User: The target is a phage protein from Paenibacillus: MGKLTDLDEAIFDYEGEHGRIPEKVIVSIKYFNELIKDPKARQAVILSHDGSLTIMGIPCEKKPKQTEDYIFE

The starting antibody Fv, with heavy (HC) and light (LC) chains each numbered sequentially: VH: EVQLVESGAEVKKPGSSVKVSCKASGGFVRSYITTWVRQAPGQGLEWVGGFKHFKGTANYAQKFQGRVTITADESTSTAYMELTSLTSEDTAVYYCARIRLVSPKYGNPWGQGTLVTVSS VL: DIQLTQSPSSLSASVGDRVTITCQASQDIIYELNWYQQKPGKAPNLLIYDAKNLQTGVPSRFRGSGSGTDFTFTISSLQPEDIATYYCQQTWDLPWTFGQGTRLEIK

Co-folded model of the target and the binder:
Amino acid sequence: MGKLTDLDEAIFDYEGEHGRIPEKVIVSIKYFNELIKDPKARQAVILSHDGSLTIMGIPCEKKPKQTEDYIFE
Amino acid sequence: EVQLVESGAEVKKPGSSVKVSCKASGGFVRSYITTWVRQAPGQGLEWVGGFKHFKGTANYAQKFQGRVTITADESTSTAYMELTSLTSEDTAVYYCARIRLVSPKYGNPWGQGTLVTVSS
Amino acid sequence: DIQLTQSPSSLSASVGDRVTITCQASQDIIYELNWYQQKPGKAPNLLIYDAKNLQTGVPSRFRGSGSGTDFTFTISSLQPEDIATYYCQQTWDLPWTFGQGTRLEIK
């Protein structure tokens, strides 16, 4: 299933609506764990040595108590 | 829909440099990669390099490493490819294209191509 | 670098024929293979992405299939406007290499 593809499409829609990419994406733990199963996550999801995380170049935070799959800021 | 418009054809001498521009009509969306692909007369497509707008960094095919520089100017919505130390083997049409890493579902626009002719 | 080998290098077919082009990768690329159509004097046009997904606006007679190292591109009923050169491209690893191309002509 394409959780990463779903997020990519949501970012596309956000860009169309707001004229810019999100400054941050905040994901639930469950959603993130499904998202990284996609083979494209190998290149699209980057965890840096310092612990910082990006998805398709957008800063990403995992939030344990978030009920939404993802939130854009 | 986004259109990519490239700079005009160029005639260059061996040893010189060329800088091709690629302007996006709807601006560069940072979730995209601008790529450069060339095609010598009668030949196939060859990937030159790409610029990841979301990281502000470029990657190059090894064949071109050290001779190519790919940049972008977000304020003018224009990407550039500069190729140095030209030889006749660099004669080709140079295309820019835009692709999303995860899904190109909504389009994969290409520029019209820029002919670069290298001759003495 | 990942090498892509297309077969055949060229072919002729009649309107209405089924056309099949193959692309073989030198290593496993899972499904990260695209198919492009290029008409003379024009930029390439993306038809199929990620092995089997039809790009928006592309006619349904075009189809892609395969995974791993062996990929197939099919035109179910050839039309006069399909005269072009067809390329596969992998996007698994940089550089994003292309196959050598298949030139398609109408008899």

All structures and binding effects here come from computation rather than measurement.

Round 1 pairs HC R100W with LC D93L. HC Arg100 forms salt bridges with target Asp8 and Glu15 and lies against Phe12, while LC Asp93 pairs with target Arg42. What is the expected affinity change?

Reply: A large decrease. The variant cannot be placed reliably on the target. Losing charge pairs on both chains is the likely cause, though neither replacement is isolated.

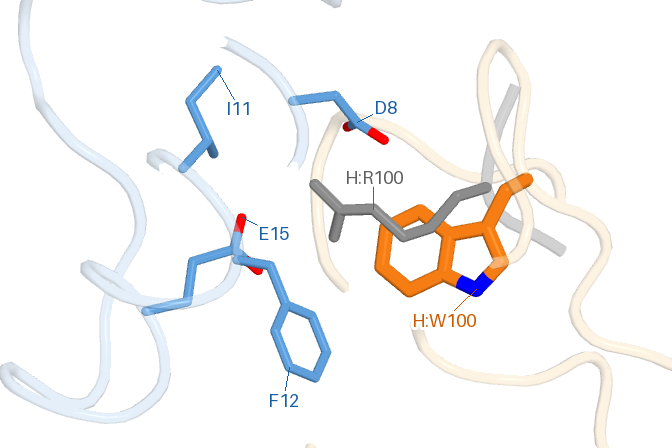
HC R100W overlaid on the earlier pose, with the old side chain gray, the new one orange, and target Asp8, Phe12 and Glu15 blue. Here and below, any dashes link polar atoms that lie close in one sampled model; a bond that most other predictions lack is treated as absent in the text.

User: LC Glu32 grazes target Lys40 and Gln43. True or false: relative to the running best, LC E32R would favor binding.

Reply: False; it is predicted to disfavor binding strongly. No dependable complex emerges, perhaps because arginine puts a positive charge beside target Lys40.

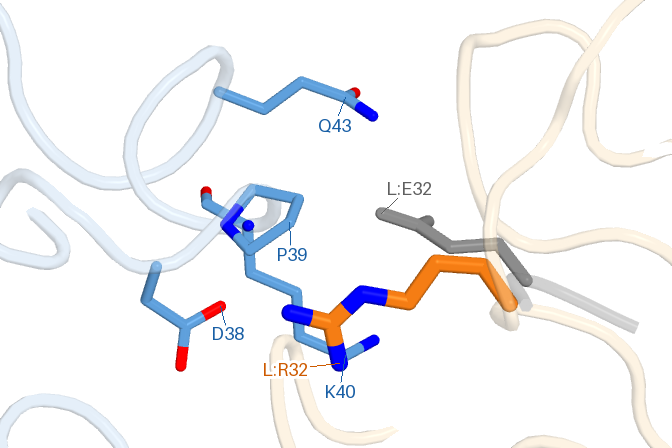
LC E32R overlaid on the earlier pose, near target Lys40 and Gln43.

User: HC Leu101 rests on target Gln43 and Ala44. LC Trp92 lies against target Arg42 and makes backbone hydrogen bonds to it and Gln43. Does HC L101R with LC W92Q damage the interface?

Reply: Yes, predicted binding suffers badly, and the binding geometry becomes uncertain. Both replacements put polar groups where hydrophobic ones were packing, so either could be responsible.

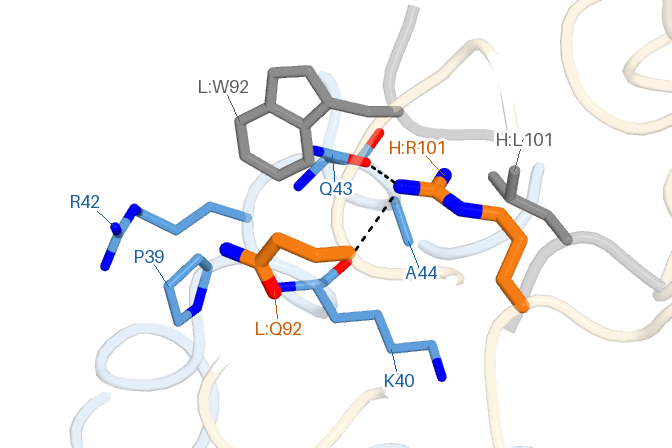
HC L101R and LC W92Q with target Arg42, Gln43 and Ala44.

User: Round 4 combines HC L101E and V102L. HC Val102 contacts target Leu4, Asp8, Lys40 and Met56. How is affinity expected to change?

Reply: It decreases. HC Leu102 keeps those partners, but HC Glu101 only skims the target, and backbone hydrogen bonds to target Asp8 and Gln43 disappear. A charge at HC 101 may be a poor substitute for nonpolar packing.

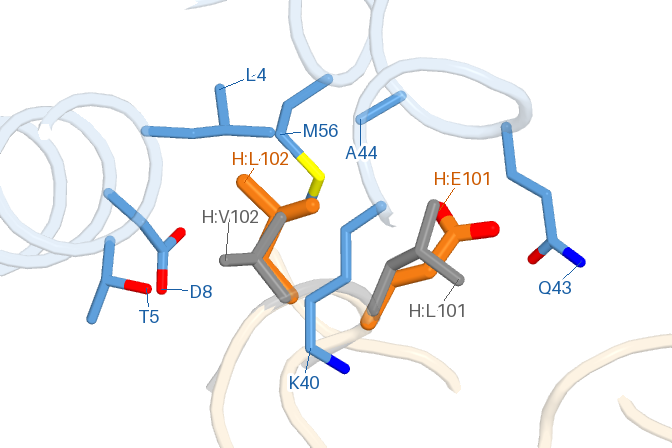
HC L101E and V102L with target Leu4, Asp8, Gln43 and Met56.

User: True or false: HC L101D with LC D93Y, changing the partners of target Gln43, Ala44 and Arg42, would favor binding.

Reply: False; predicted binding is far weaker, with no reliable placement. Aspartate probably cannot supply leucine's packing, and tyrosine cannot form the salt bridge.

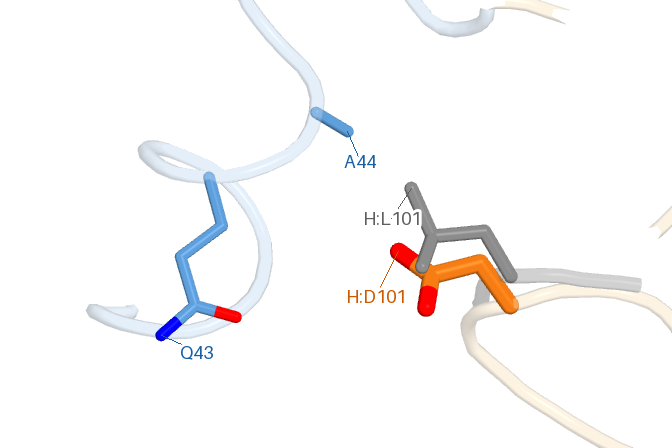
HC L101D with target Gln43 and Ala44.

User: LC Tyr31 hydrogen-bonds to target Asp38 and leans on Pro39 and Lys40. Can you tell me whether LC Y31S damages the interface?

Reply: Binding is predicted to hold. Serine makes no lasting contact, while LC Glu32 settles against target Lys40. The tyrosine seems dispensable, but the starting design remains the running best.

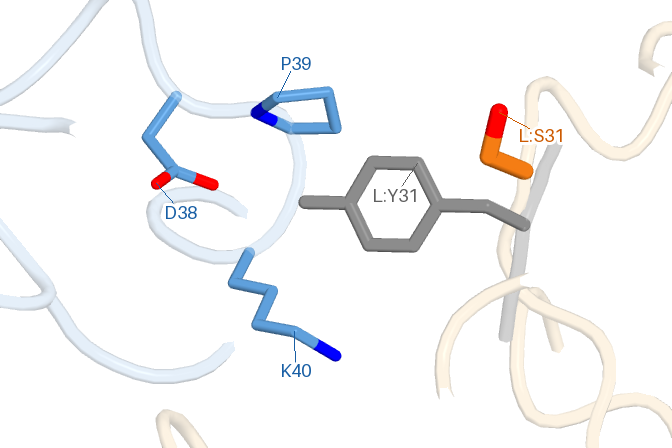
LC Y31S with target Asp38, Pro39 and Lys40.

User: HC Ser31 only brushes target Glu15. What affinity change is expected for HC S31T?

Reply: A large increase, making this the running best. HC Thr31 packs against target Met56, although HC Val29 leaves target Glu15 and HC Arg100 loses its hydrogen bond to the target Asp8 backbone. Threonine's extra methyl group plausibly covers hydrophobic surface that serine leaves exposed.

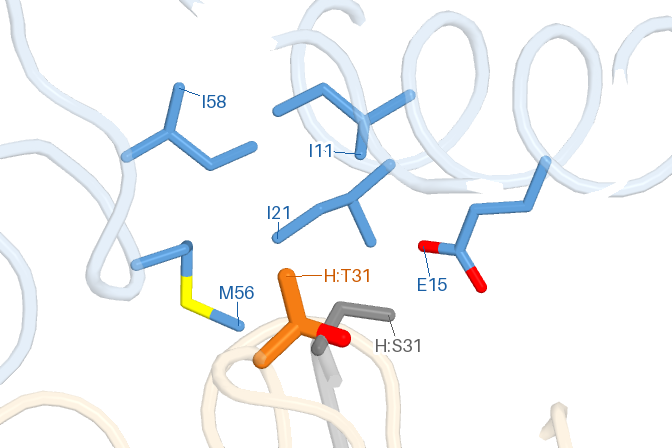
HC S31T with target Ile11, Glu15, Ile21, Met56 and Ile58.

User: HC Leu101 now has a backbone hydrogen bond to target Lys40 besides its packing, and HC Ser103 bonds to target Asp8 through backbone and side chain. True or false: HC L101F with S103T would favor binding.

Reply: True, as modelled, and both are carried forward. HC Phe101 extends its packing to target Lys40 and Met56, and HC Thr103 keeps serine's bonds. Elsewhere, HC Phe28 gains contacts while HC Phe54 loses some. The ring may fill this site more fully, but the gain belongs to the pair.

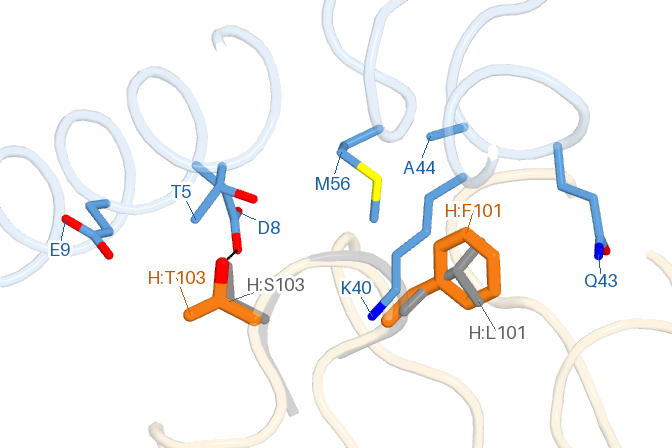
HC L101F and S103T with target Asp8, Lys40, Gln43, Ala44 and Met56.

User: LC Trp96 has no persistent target contact. Does LC W96Y harm the interface?

Reply: No, predicted binding holds, and the running best stays. Tyrosine also makes no lasting contact. The salt bridge from LC Asp93 to target Arg42 drops out, as does some HC Phe28 packing, suggesting that neither is essential.

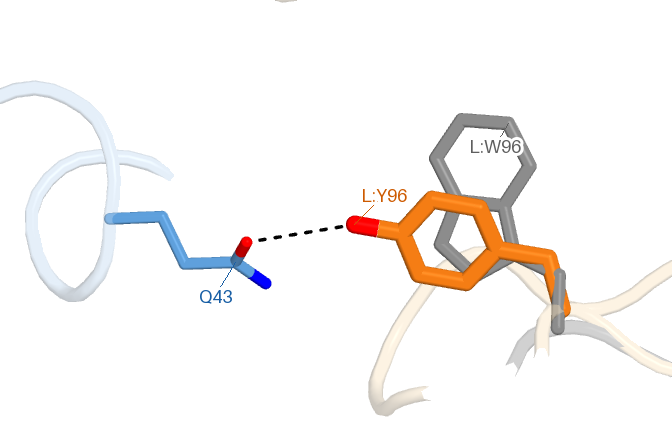
LC W96Y with target Gln43.

User: Round 10 pairs HC F54H with LC E32T. The old residues rest on target Met56 and Lys40, respectively. What is the expected affinity change?

Reply: A large decrease. HC His54 contacts target Gly57 instead, LC Thr32 hardly reaches target Lys40, and HC Phe101 loses its packing against target Lys40 and Met56. Poorer coverage of those two residues may explain the drop.

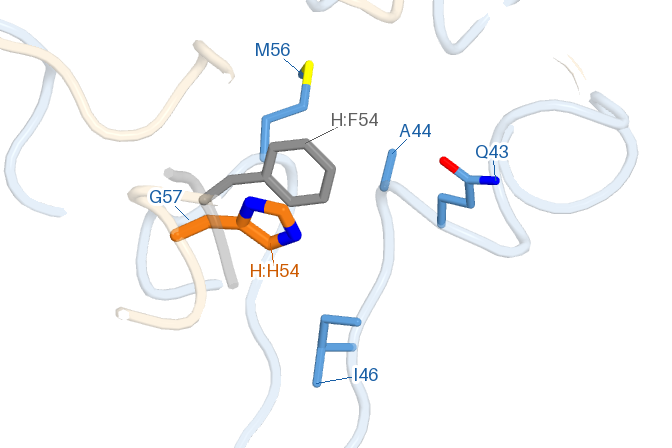
HC F54H with target Ile46, Met56 and Gly57.

User: HC Phe101 touches target Lys40, Gln43, Ala44 and Met56, and LC Trp92 touches target Pro39 and Arg42. True or false: HC F101L with LC W92Y would favor binding.

Reply: False; it is expected to disfavor binding. Leucine gives up packing against target Lys40 and Met56, and tyrosine keeps Arg42 but loses Pro39. Other binder residues gain contacts, apparently too little to make up for the smaller side chains.

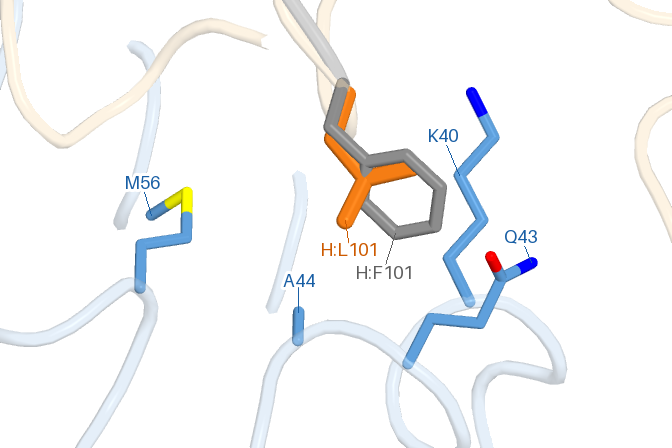
HC F101L with target Lys40, Gln43, Ala44 and Met56.

User: HC Thr103 hydrogen-bonds to target Asp8, and LC Glu32 lies against target Lys40. Would HC T103S with LC E32L damage the interface?

Reply: Yes, predicted binding suffers. Both new residues keep those interactions, so the contacts do not explain the loss.

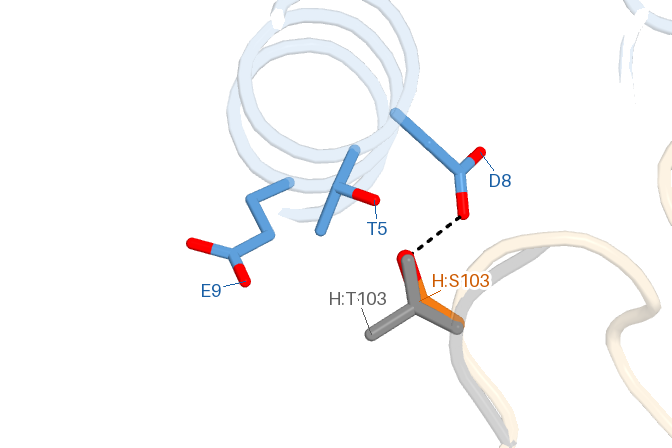
HC T103S with target Thr5, Asp8 and Glu9.

User: HC Pro104 scarcely meets target Lys40. What is HC P104D expected to do to affinity?

Reply: Lower it. Aspartate finds no stable partner, HC Thr103 loses its hydrogen bonds to target Asp8, and HC Tyr106 leaves target Glu9. Proline probably holds the loop in shape, and an added negative charge may also suit this acidic helix poorly.

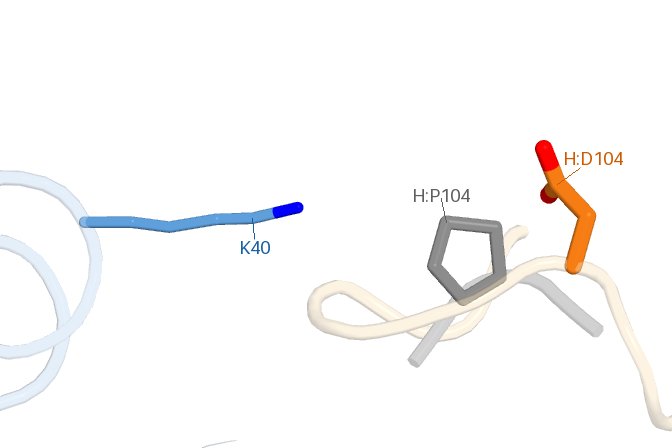
HC P104D with target Lys40.

User: HC Arg100 still pairs with target Asp8 and Glu15, and LC Asp93 with target Arg42. True or false: HC R100N with LC D93T would favor binding.

Reply: False; predicted binding falls sharply, leaving no trustworthy complex. Since round 9 tolerates losing the bridge to target Arg42, I suspect HC Arg100 matters more, though it is not replaced alone.

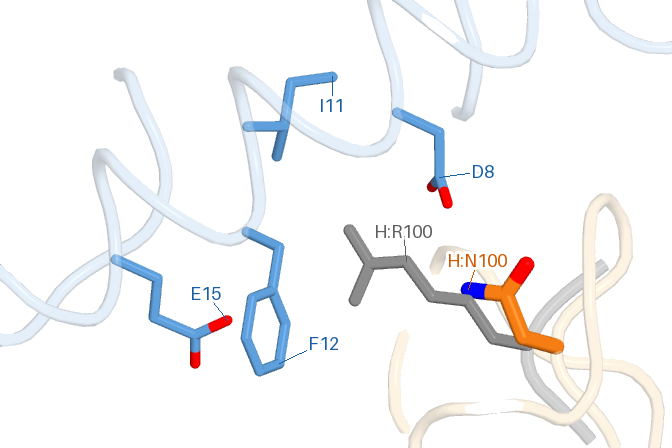
HC R100N with target Asp8, Phe12 and Glu15.

User: HC Thr31 contacts target Met56, and HC Lys55 contacts target Ile46. Does HC T31F with K55I damage the interface?

Reply: No, it is predicted to benefit binding, and the pair joins the running best. HC Phe31 spreads across target Ile11, Glu15, Ile21, Met56 and Ile58, while HC Ile55 makes only glancing contact. Covering that largely hydrophobic patch with a ring is the likelier source of the gain, but the effects are not separated.

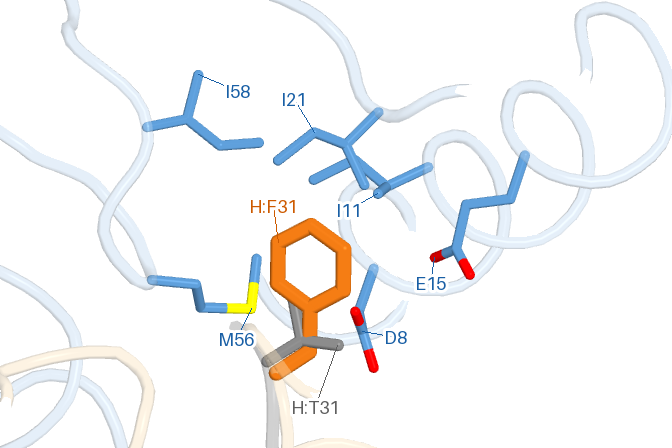
HC T31F with target Ile11, Glu15, Ile21, Met56 and Ile58.

User: LC Tyr31 hydrogen-bonds to target Asp38 and touches Pro39. What is the expected affinity change for LC Y31D?

Reply: None to speak of, so the running best stands. Aspartate, like serine earlier, makes no lasting contact, again suggesting that these interactions contribute little.

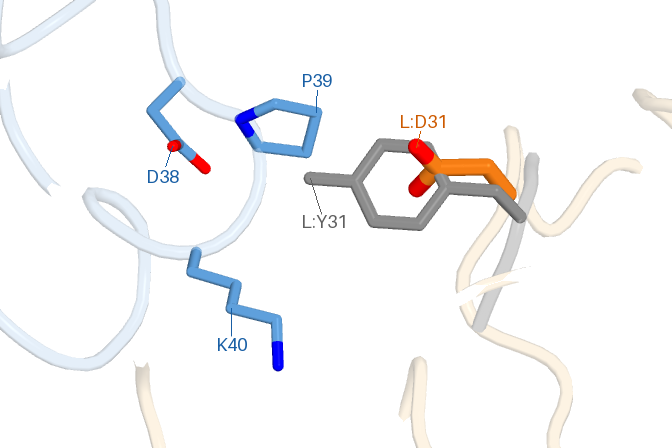
LC Y31D with target Asp38, Pro39 and Lys40.

User: HC Phe28 lies over target Glu15, Gly19, Arg20 and Ile21, and LC Glu32 against target Lys40. True or false: HC F28Y with LC E32L would favor binding.

Reply: False; predicted binding is about the same, and neither is kept. HC Tyr28 trades its packing for a hydrogen bond to the target Gly19 backbone, perhaps an even exchange, and LC Leu32 still contacts target Lys40. This hints that HC T103S is the costly replacement in round 12, although effects could be cancelling here.

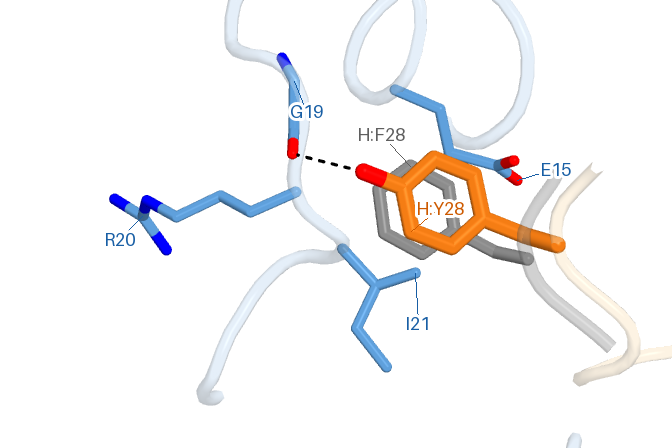
HC F28Y with target Glu15, Gly19, Arg20 and Ile21.

User: HC Lys105 forms a salt bridge with target Glu9. Does HC K105R harm the interface?

Reply: No, binding is expected to hold, and the running best is unchanged. Arginine keeps the bridge, so either positive side chain seems to serve.

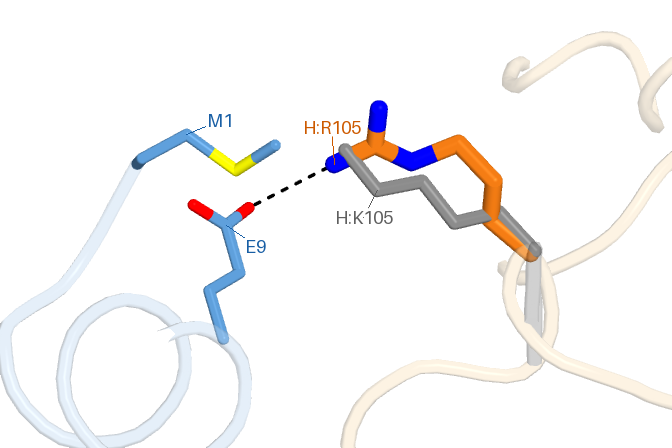
HC K105R with target Met1 and Glu9.

User: Which design is best overall?

Reply: The one from round 15, which is predicted to bind far better than the start. It carries HC S31F, K55I, L101F and S103T, with the LC unchanged: VH: EVQLVESGAEVKKPGSSVKVSCKASGGFVRFYITTWVRQAPGQGLEWVGGFKHFIGTANYAQKFQGRVTITADESTSTAYMELTSLTSEDTAVYYCARIRFVTPKYGNPWGQGTLVTVSS VL: DIQLTQSPSSLSASVGDRVTITCQASQDIIYELNWYQQKPGKAPNLLIYDAKNLQTGVPSRFRGSGSGTDFTFTISSLQPEDIATYYCQQTWDLPWTFGQGTRLEIK

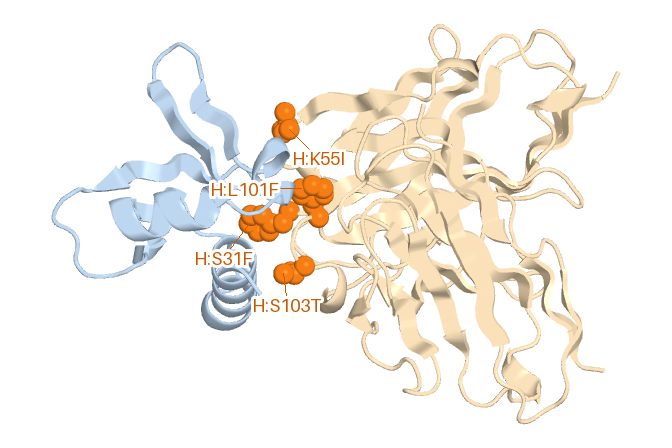
The whole final complex, with the target pale blue, the binder pale orange and side chains that differ from the start as orange spheres.

User: What does this target want from a binder?

Reply: The predictions favor hydrophobic coverage around target Met56. At HC 31, threonine is much better than serine, and phenylalanine, introduced alongside HC Ile55, reaches further across the patch. Phenylalanines at HC 54 and 101 complete the favored arrangement, though their evidence also comes from paired replacements.

Along the target's acidic helix, they favor positive charges and hydrogen-bond donors: HC Arg100 for target Asp8 and Glu15, HC Thr103 for target Asp8, and lysine or arginine at HC 105 for target Glu9. HC Pro104 probably supports that loop. LC 31 and LC 96 tolerate the replacements tried.

They argue against arginine at LC 32, near target Lys40, and aspartate at HC 104. Every variant that removes HC Arg100, puts a charge at HC 101, or replaces HC Phe54 or LC Trp92 also has weaker predicted binding, though each carries a second replacement.